# Redesigning a Nanobody Against a Peroxiredoxin, Candidate by Candidate

Tyr81 of the target sits in the middle of this site, an aromatic ring at the end of a helix, with a hydroxyl group that can also hydrogen-bond. In the starting model, four binder residues pack on it: Asn32 and Thr33 from CDR1, Val52 from CDR2 and Phe97 from CDR3. Around it lie greasy target residues such as Leu6, Leu13, Leu70 and Val77, while charged residues dot the rim.

The target is a thioredoxin-dependent peroxiredoxin, an enzyme that breaks down peroxides, and the binder is a nanobody. Every structure and every binding effect below is computed; none has been tested at the bench.

Target sequence: MKLSDLRGQKVVLYFYPKDDTPGCTKEACSFRDSFAEFGRRGIKVLGVSLDDERSHRKFADKYKLPFTLLADTDHAVAEAYGVYGEKQFMGKKYMGVSRKTFLIDEQGKIKKVFDKVNVEEHADEVLKAF

Starting nanobody, the first template: QVQLQESGGGLVQAGGSLRLSCAASGNTSSINTMGWYRQAPGKEREFVAGIVRDRTNYADSVKGRFTISRDNAKNTVYLQMNSLKPEDTAVYYCAAFSLLALRTYWGQGTQVTVSS

## Candidate 1: Arg55Gly + Phe97Leu

Problem. Arg55 is in CDR2 and Phe97 in CDR3. What happens if the first loses its side chain and the second its aromatic ring?

Solution. The pair is expected to be a much weaker binder, so the template stays. Arg55 formed a salt bridge with target Asp115 and packed on Val113, though near the like-charged Lys100. Phe97 packed on Val77, Ala80 and Tyr81. The variant's modeled pose is unreliable, so its new contacts can't be read. Losing both a charge pair and an aromatic ring probably hurts, but the shares can't be separated.

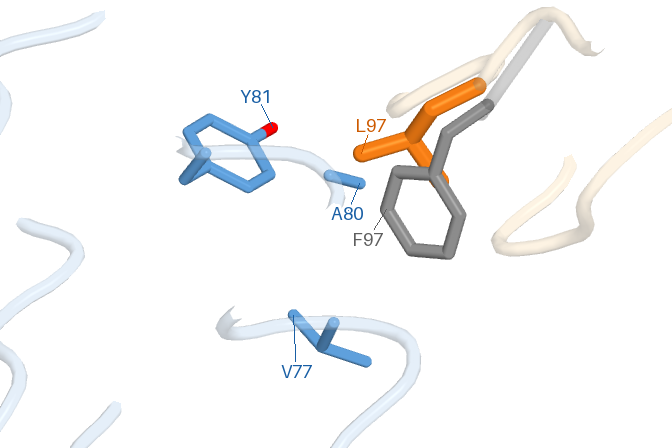
Phe97Leu laid onto the earlier pose, with the old side chain gray, the new one orange and target residues Val77, Ala80 and Tyr81 blue. Here and below, any dashes link polar atoms that lie close in one sampled model; the discussion ignores those that don't recur across predictions.

## Candidate 2: Asn32Phe + Arg55Gln

Problem. Can CDR1 trade a polar side chain for an aromatic one while CDR2 gives up a charge?

Solution. Predicted affinity is about unchanged, and the template is kept. Asn32 had packed on Tyr81 and hydrogen-bonded to the backbone of Gly108; Phe32 only packs on Gly108. Gln55 loses the Asp115 salt bridge and packs on Ile110. The pose shifts, and Tyr37 of the binder now bonds to the backbone of Ala76 instead of to Glu79. Gains and losses perhaps offset each other.

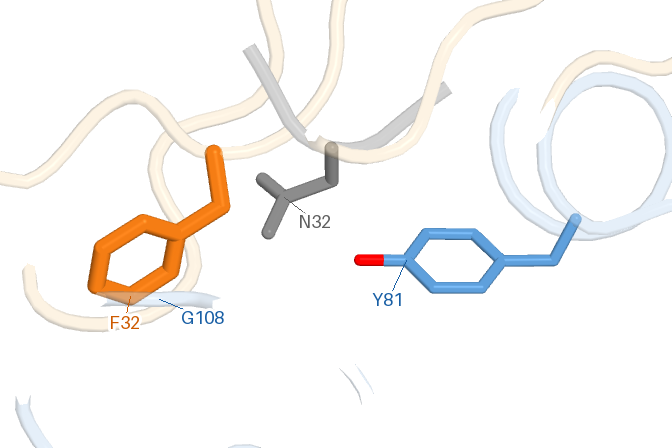
Asn32Phe beside target residues Tyr81 and Gly108.

## Candidate 3: Asn32Leu + Leu99Arg + Leu102Gln

Problem. Two CDR3 leucines become polar or charged, while Asn32 in CDR1 becomes greasy. Does the interface tolerate the exchange?

Solution. This candidate is predicted to bind far worse and is set aside. Leu99 had packed on Leu6 and Leu13, and Leu102 on Leu3 and Leu70. No trustworthy pose emerges for the variant. A likely reason is that arginine and glutamine are poor partners for a leucine-rich surface, although the three substitutions were never separated.

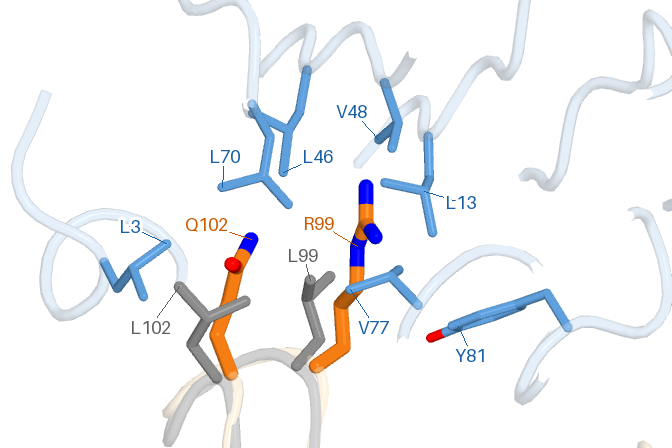
Leu99Arg and Leu102Gln laid onto the earlier pose, near target residues Leu3, Leu13, Leu46, Val48, Leu70, Val77 and Tyr81.

## Candidate 4: Leu99Tyr

Problem. If Leu99 of CDR3 must stay largely hydrophobic, would a tyrosine serve?

Solution. The predicted effect is strongly negative, and the template stands. Leucine had rested on Leu6 and Leu13; Tyr99 instead packs on Val11, Ile104 and Gly108. The whole pose moves, costing Tyr37 its bond to Glu79 and Arg53 its packing on Ile110. The bulkier ring probably doesn't fit where leucine did.

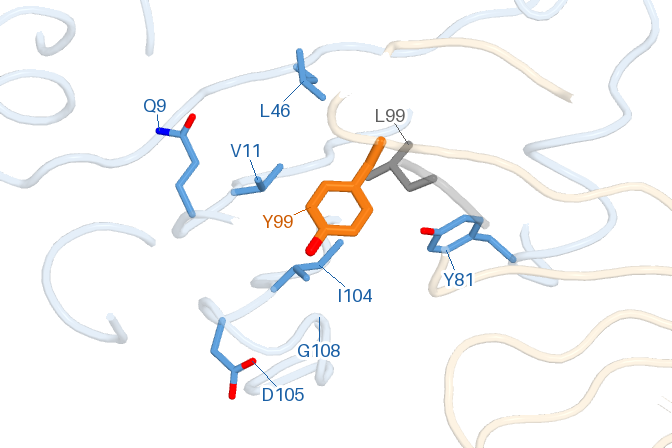
Leu99Tyr among target residues Gln9, Val11, Leu46, Tyr81, Ile104, Asp105 and Gly108.

## Candidate 5: Val52Ile + Phe97Ala

Problem. CDR2 gains one carbon at Val52, while CDR3 loses the ring of Phe97. Can the first make up for the second?

Solution. It is expected to be a far weaker binder, so nothing carries forward. Val52 had packed on Tyr81, and Phe97 on Val77, Ala80 and Tyr81. The new pose is too uncertain to read. Alanine is much too small to replace a phenylalanine's packing, which may explain the drop, but the pair was judged only together.

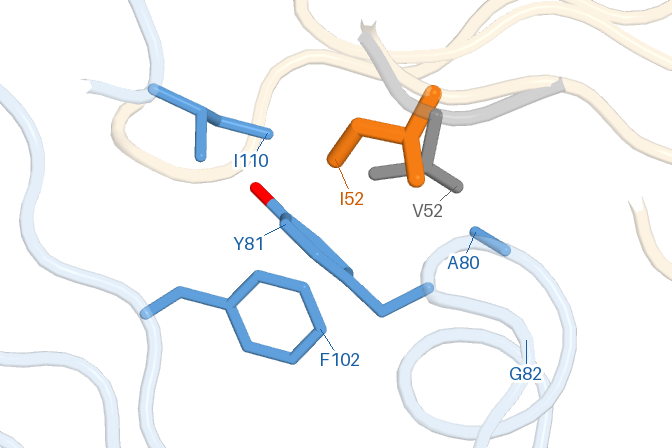
Val52Ile laid onto the earlier pose, near target residues Ala80, Tyr81, Gly82, Phe102 and Ile110.

## Candidate 6: Thr33Val

Problem. Threonine and valine have nearly the same shape. What does swapping the hydroxyl of Thr33, in CDR1, for a methyl group do?

Solution. Binding is predicted to weaken greatly, and the template is unchanged. Val33 still packs on Ala80 and Tyr81, but the hydrogen bond to the backbone of Ala80 is gone, since valine's side chain can't form one. Tyr37 also loses its bond to Glu79. The missing polar contact is a plausible cause in this pose, though the size of the fall is larger than it readily explains.

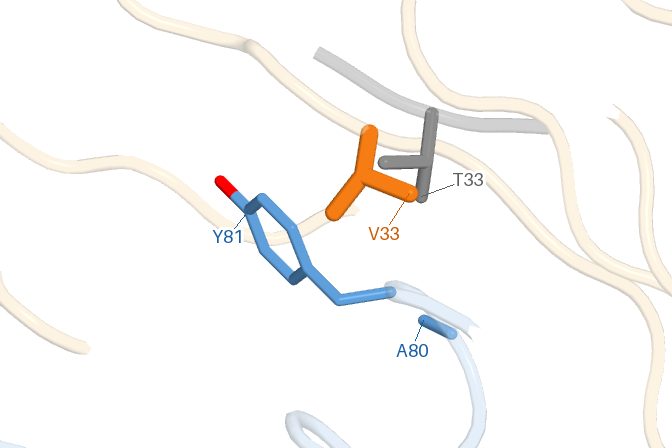
Thr33Val beside target residues Ala80 and Tyr81.

## Candidate 7: Asn32Ala

Problem. How much does the side chain of Asn32 contribute on its own?

Solution. Trimmed to alanine, the candidate is expected to be a weaker binder, and Asn32 stays. The hydrogen bond to the backbone of Gly108 disappears, and only a faint contact with Tyr81 remains. Leu99 also stops packing on Leu6. Alanine is probably too small and too nonpolar to do asparagine's work here.

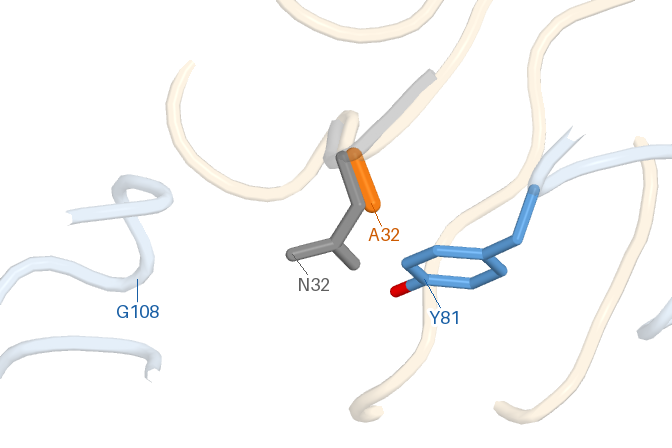
Asn32Ala beside target residues Tyr81 and Gly108.

## Candidate 8: Arg55Lys

Problem. Lysine keeps the positive charge of Arg55 in CDR2. Is charge enough?

Solution. The answer is a predicted loss of affinity, so arginine is retained. Arg55 had paired with Asp115 and packed on Val113; Lys55 makes only marginal contact with Tyr81 and Phe102. The pose shifts, and Arg53 no longer packs on Ile110. It seems that a positive charge alone doesn't preserve the arginine's contacts.

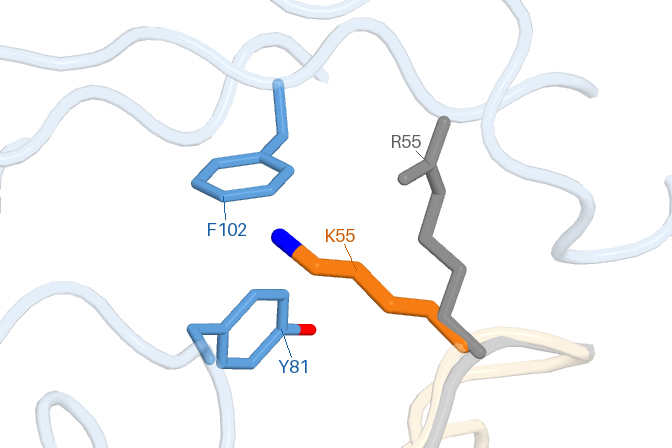
Arg55Lys in the new pose, with the old binder laid onto it, near target residues Tyr81 and Phe102.

## Candidate 9: Arg53Gly

Problem. Arg53, also in CDR2, hydrogen-bonds through its side chain. What if that side chain is removed entirely?

Solution. Predicted affinity rises, and Arg53Gly enters the template. This is surprising: Arg53 had bonded to the backbone of Ile110 and Lys111 and packed on Ile110, while Gly53 merely grazes Gly108. The pose resettles, with Thr33 now bonded to Tyr81 itself and Tyr37 to the backbone of Ala76. Removing the bulk may allow this arrangement, but the contacts don't fully account for the gain.

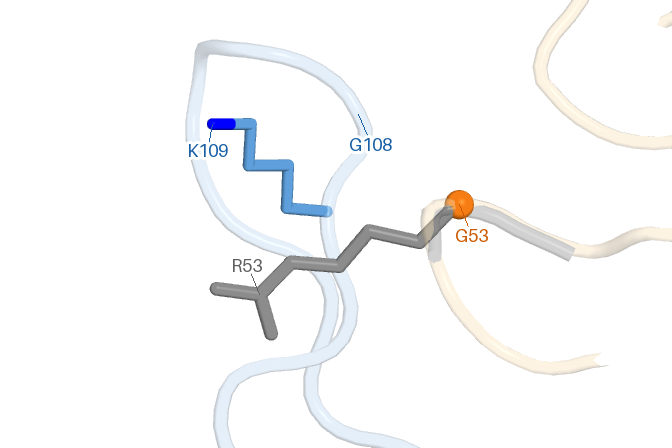
Arg53Gly in the new pose, with the old binder laid onto it, near target residues Gly108 and Lys109.

## Candidate 10: Thr33Ala + Val52Ile

Problem. In the new template, can Thr33 do without its hydroxyl if Val52 grows slightly?

Solution. The pair is predicted to bind worse, and the template remains. Ala33 still packs on Tyr81 but loses the hydrogen bond to it. Ile52 keeps Tyr81 and Ile110 and adds Ala80. Elsewhere, Arg55 leaves Ile110 and Leu102 leaves Thr68. The added carbon apparently doesn't repay these losses, though neither substitution can be blamed alone.

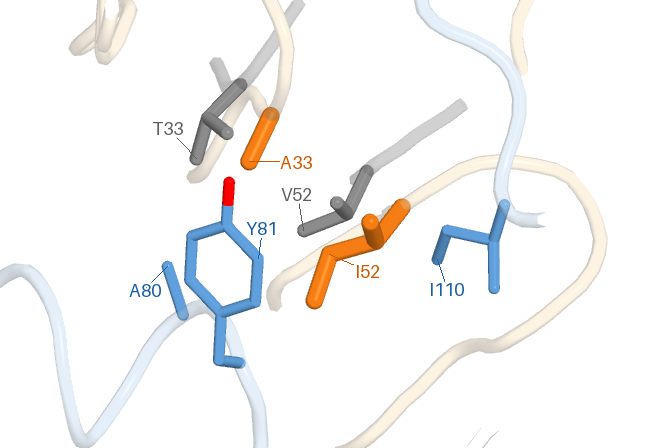
Val52Ile and Thr33Ala near target residues Ala80, Tyr81 and Ile110.

## Candidate 11: Thr33Ala + Met34Val + Leu102Ile

Problem. Thr33Ala returns with different partners: Met34Val beside it in CDR1 and Leu102Ile in CDR3. Does the company matter?

Solution. This trio is expected to be a stronger binder and becomes the template. Ala33 again packs on Tyr81 without the hydrogen bond, but Asn32 now bonds to Tyr81 and packs on Ile104. Ile102 keeps Leu46 and Thr68 and adds Leu70. Val34, where methionine had no steady contact, only brushes Ala80. Better hydrophobic packing by Ile102 may help, but the credit belongs to the set.

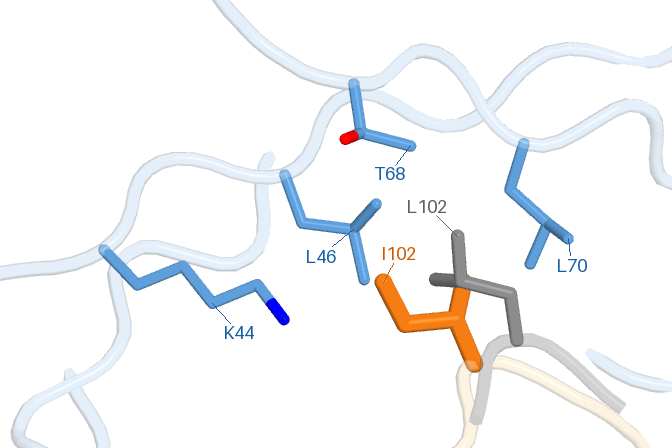
Leu102Ile among target residues Lys44, Leu46, Thr68 and Leu70.

## Candidate 12: Ala33Phe + Val52Phe + Leu99Trp

Problem. Would three large aromatic residues, one in each CDR, cover this greasy site better?

Solution. They are predicted to weaken binding severely, and the template is kept. Ala33 had packed on Tyr81, Val52 on Tyr81 and Ile110, and Leu99 on Val11, Leu13 and Ile104. The variant's pose can't be trusted. So much added bulk probably overfills the interface, with no telling which ring does most harm.

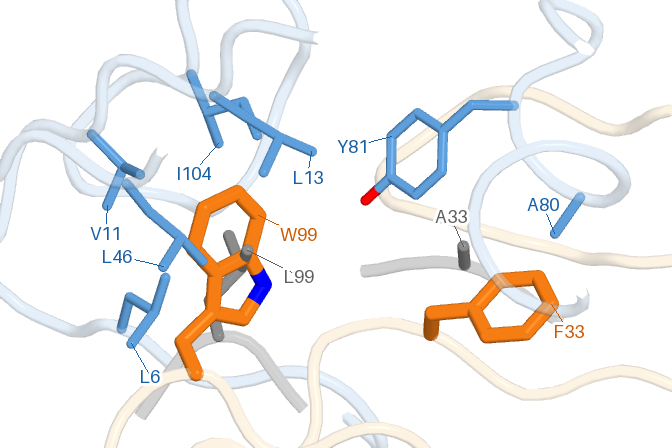
Leu99Trp and Ala33Phe near target residues Leu6, Val11, Leu13, Leu46, Ala80, Tyr81 and Ile104.

## Candidate 13: Asn32Leu + Thr104Leu

Problem. Two polar residues, one in CDR1 and one late in CDR3, both become leucine. Is more grease better?

Solution. The predicted effect is close to nil, so the template stays. Leu32 still packs on Ile104 but gives up hydrogen bonds to Tyr81 and to the backbone of Gly108. Leu104 packs on Val77, which threonine scarcely met. Hydrophobic gain and polar loss perhaps cancel.

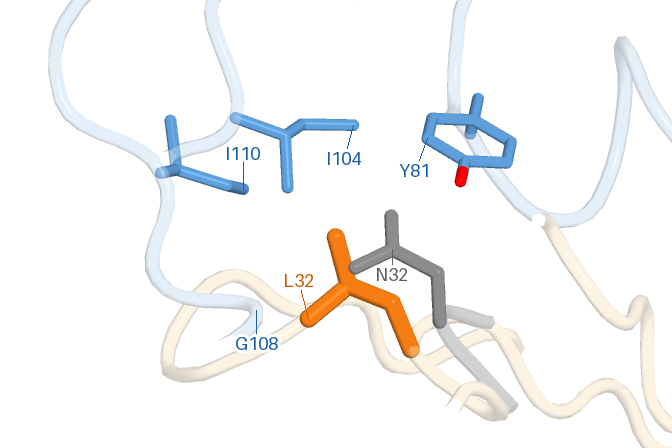
Asn32Leu near target residues Tyr81, Ile104, Gly108 and Ile110.

## Candidate 14: Phe97Trp

Problem. Phe97 of CDR3 has been tried smaller. What about a larger aromatic?

Solution. Tryptophan is expected to make a much weaker binder, and phenylalanine stays. Phe97 had packed on Leu70, Val77 and Tyr81; Trp97 keeps Val77, picks up Ala76 and loses the other two. Asn32's bond to Tyr81 also goes. The larger ring system is probably too big for this spot.

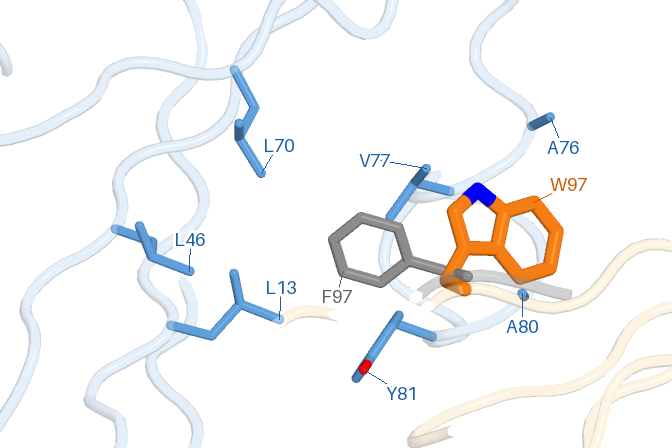
Phe97Trp among target residues Leu13, Leu46, Leu70, Ala76, Val77, Ala80 and Tyr81.

## Candidate 15: Asn32Lys

Problem. Could a long, positively charged side chain serve at position 32?

Solution. Binding is predicted to be worse, and Asn32 remains. Lys32 packs on Ile104 and Gly108, but the hydrogen bonds to Tyr81 and to the backbone of Gly108 are both lost. Reach and charge don't appear to replace them.

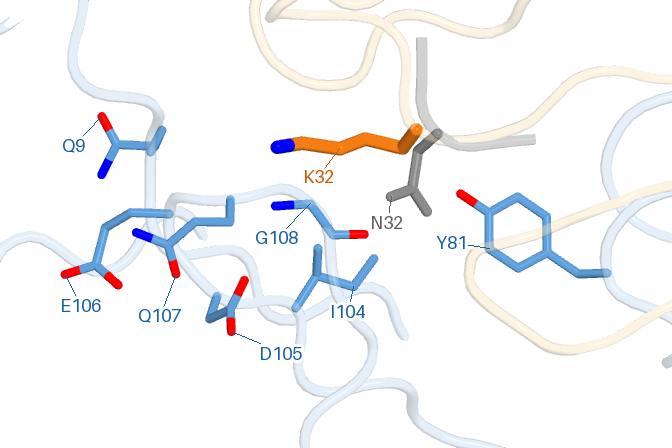
Asn32Lys near target residues Gln9, Tyr81, Ile104, Asp105, Glu106, Gln107 and Gly108.

## Candidate 16: Ser29Arg

Problem. Ser29 lies at the edge of CDR1. Does an arginine there find something to hold?

Solution. Predicted affinity hardly moves, and the template is unchanged. Serine made slight contact with Leu6; Arg29 makes equally light contact with Lys2, Asp5, Leu6 and Arg7. Attraction to Asp5 may be offset by repulsion from Lys2 and Arg7.

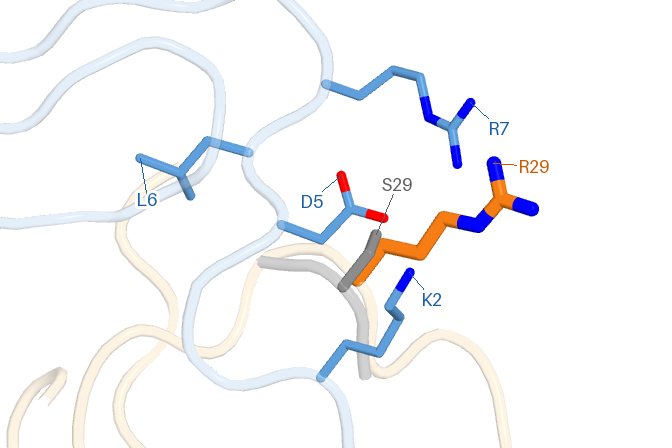
Ser29Arg near target residues Lys2, Asp5, Leu6 and Arg7.

## Candidate 17: Asn32His + Thr104Leu

Problem. Thr104Leu comes back, now with histidine at position 32. Does a ring that can also hydrogen-bond change the result?

Solution. The pair is predicted to bind better and becomes the template. His32 keeps the hydrogen bonds to Tyr81 and to the backbone of Gly108, and packs on Leu3, Tyr81, Ile104, Gly108 and Ile110. Leu104 again packs on Val77. Since Leu104 with Leu32 brought no gain, histidine's mix of polarity and packing surface probably matters.

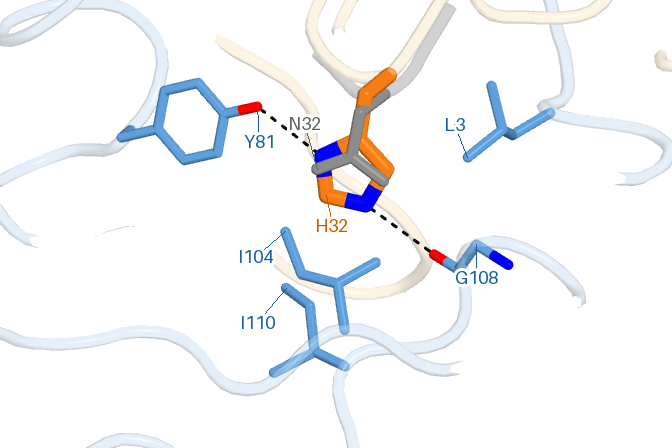
Asn32His near target residues Leu3, Tyr81, Ile104, Gly108 and Ile110.

## The Final Design and What This Target Wants

The last template is the best design overall and is predicted to bind far better than the start. It carries Asn32His, Thr33Ala, Met34Val, Arg53Gly, Leu102Ile and Thr104Leu.

Final nanobody: QVQLQESGGGLVQAGGSLRLSCAASGNTSSIHAVGWYRQAPGKEREFVAGIVGDRTNYADSVKGRFTISRDNAKNTVYLQMNSLKPEDTAVYYCAAFSLLAIRLYWGQGTQVTVSS

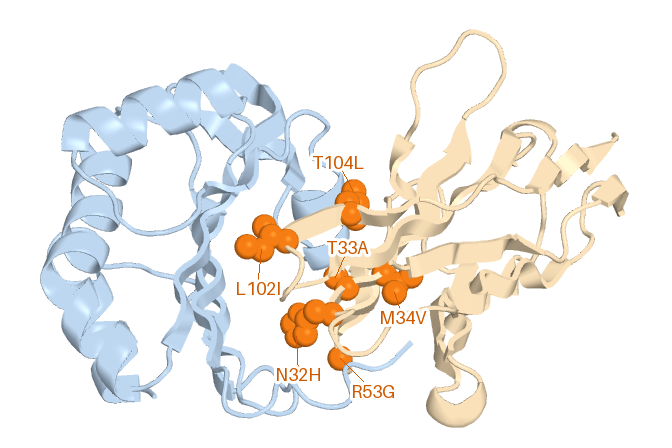
The whole final complex, with the target pale blue, the binder pale orange and side chains that differ from the start shown as orange spheres.

The predictions favor a hydrophobic CDR3 of carefully judged size. Position 97 wants phenylalanine: tryptophan alone is predicted to be much worse, and leucine and alanine fared badly in pairs. Position 99 wants leucine, since tyrosine alone is strongly unfavorable and arginine and tryptophan failed in company. Isoleucine at 102 and leucine at 104 suit the greasy surface around Leu70 and Val77, though each was only tested alongside other substitutions.

Near Tyr81, position 32 does best with a side chain that both hydrogen-bonds and packs. Histidine looks best, while alanine and lysine are predicted to cost affinity. Position 33 is less settled: valine hurt in the first template, yet alanine belongs to a favorable trio as well as an unfavorable pair. Val52 is best left alone, as no set that changed it was predicted to help.

In CDR2, glycine is favored over arginine at 53, while at 55 lysine is a poor stand-in for arginine. What to avoid, then, is charge or oversized rings against the hydrophobic center, and the assumption that more contacts always mean tighter binding: Arg53Gly gave up several and was still predicted to improve it.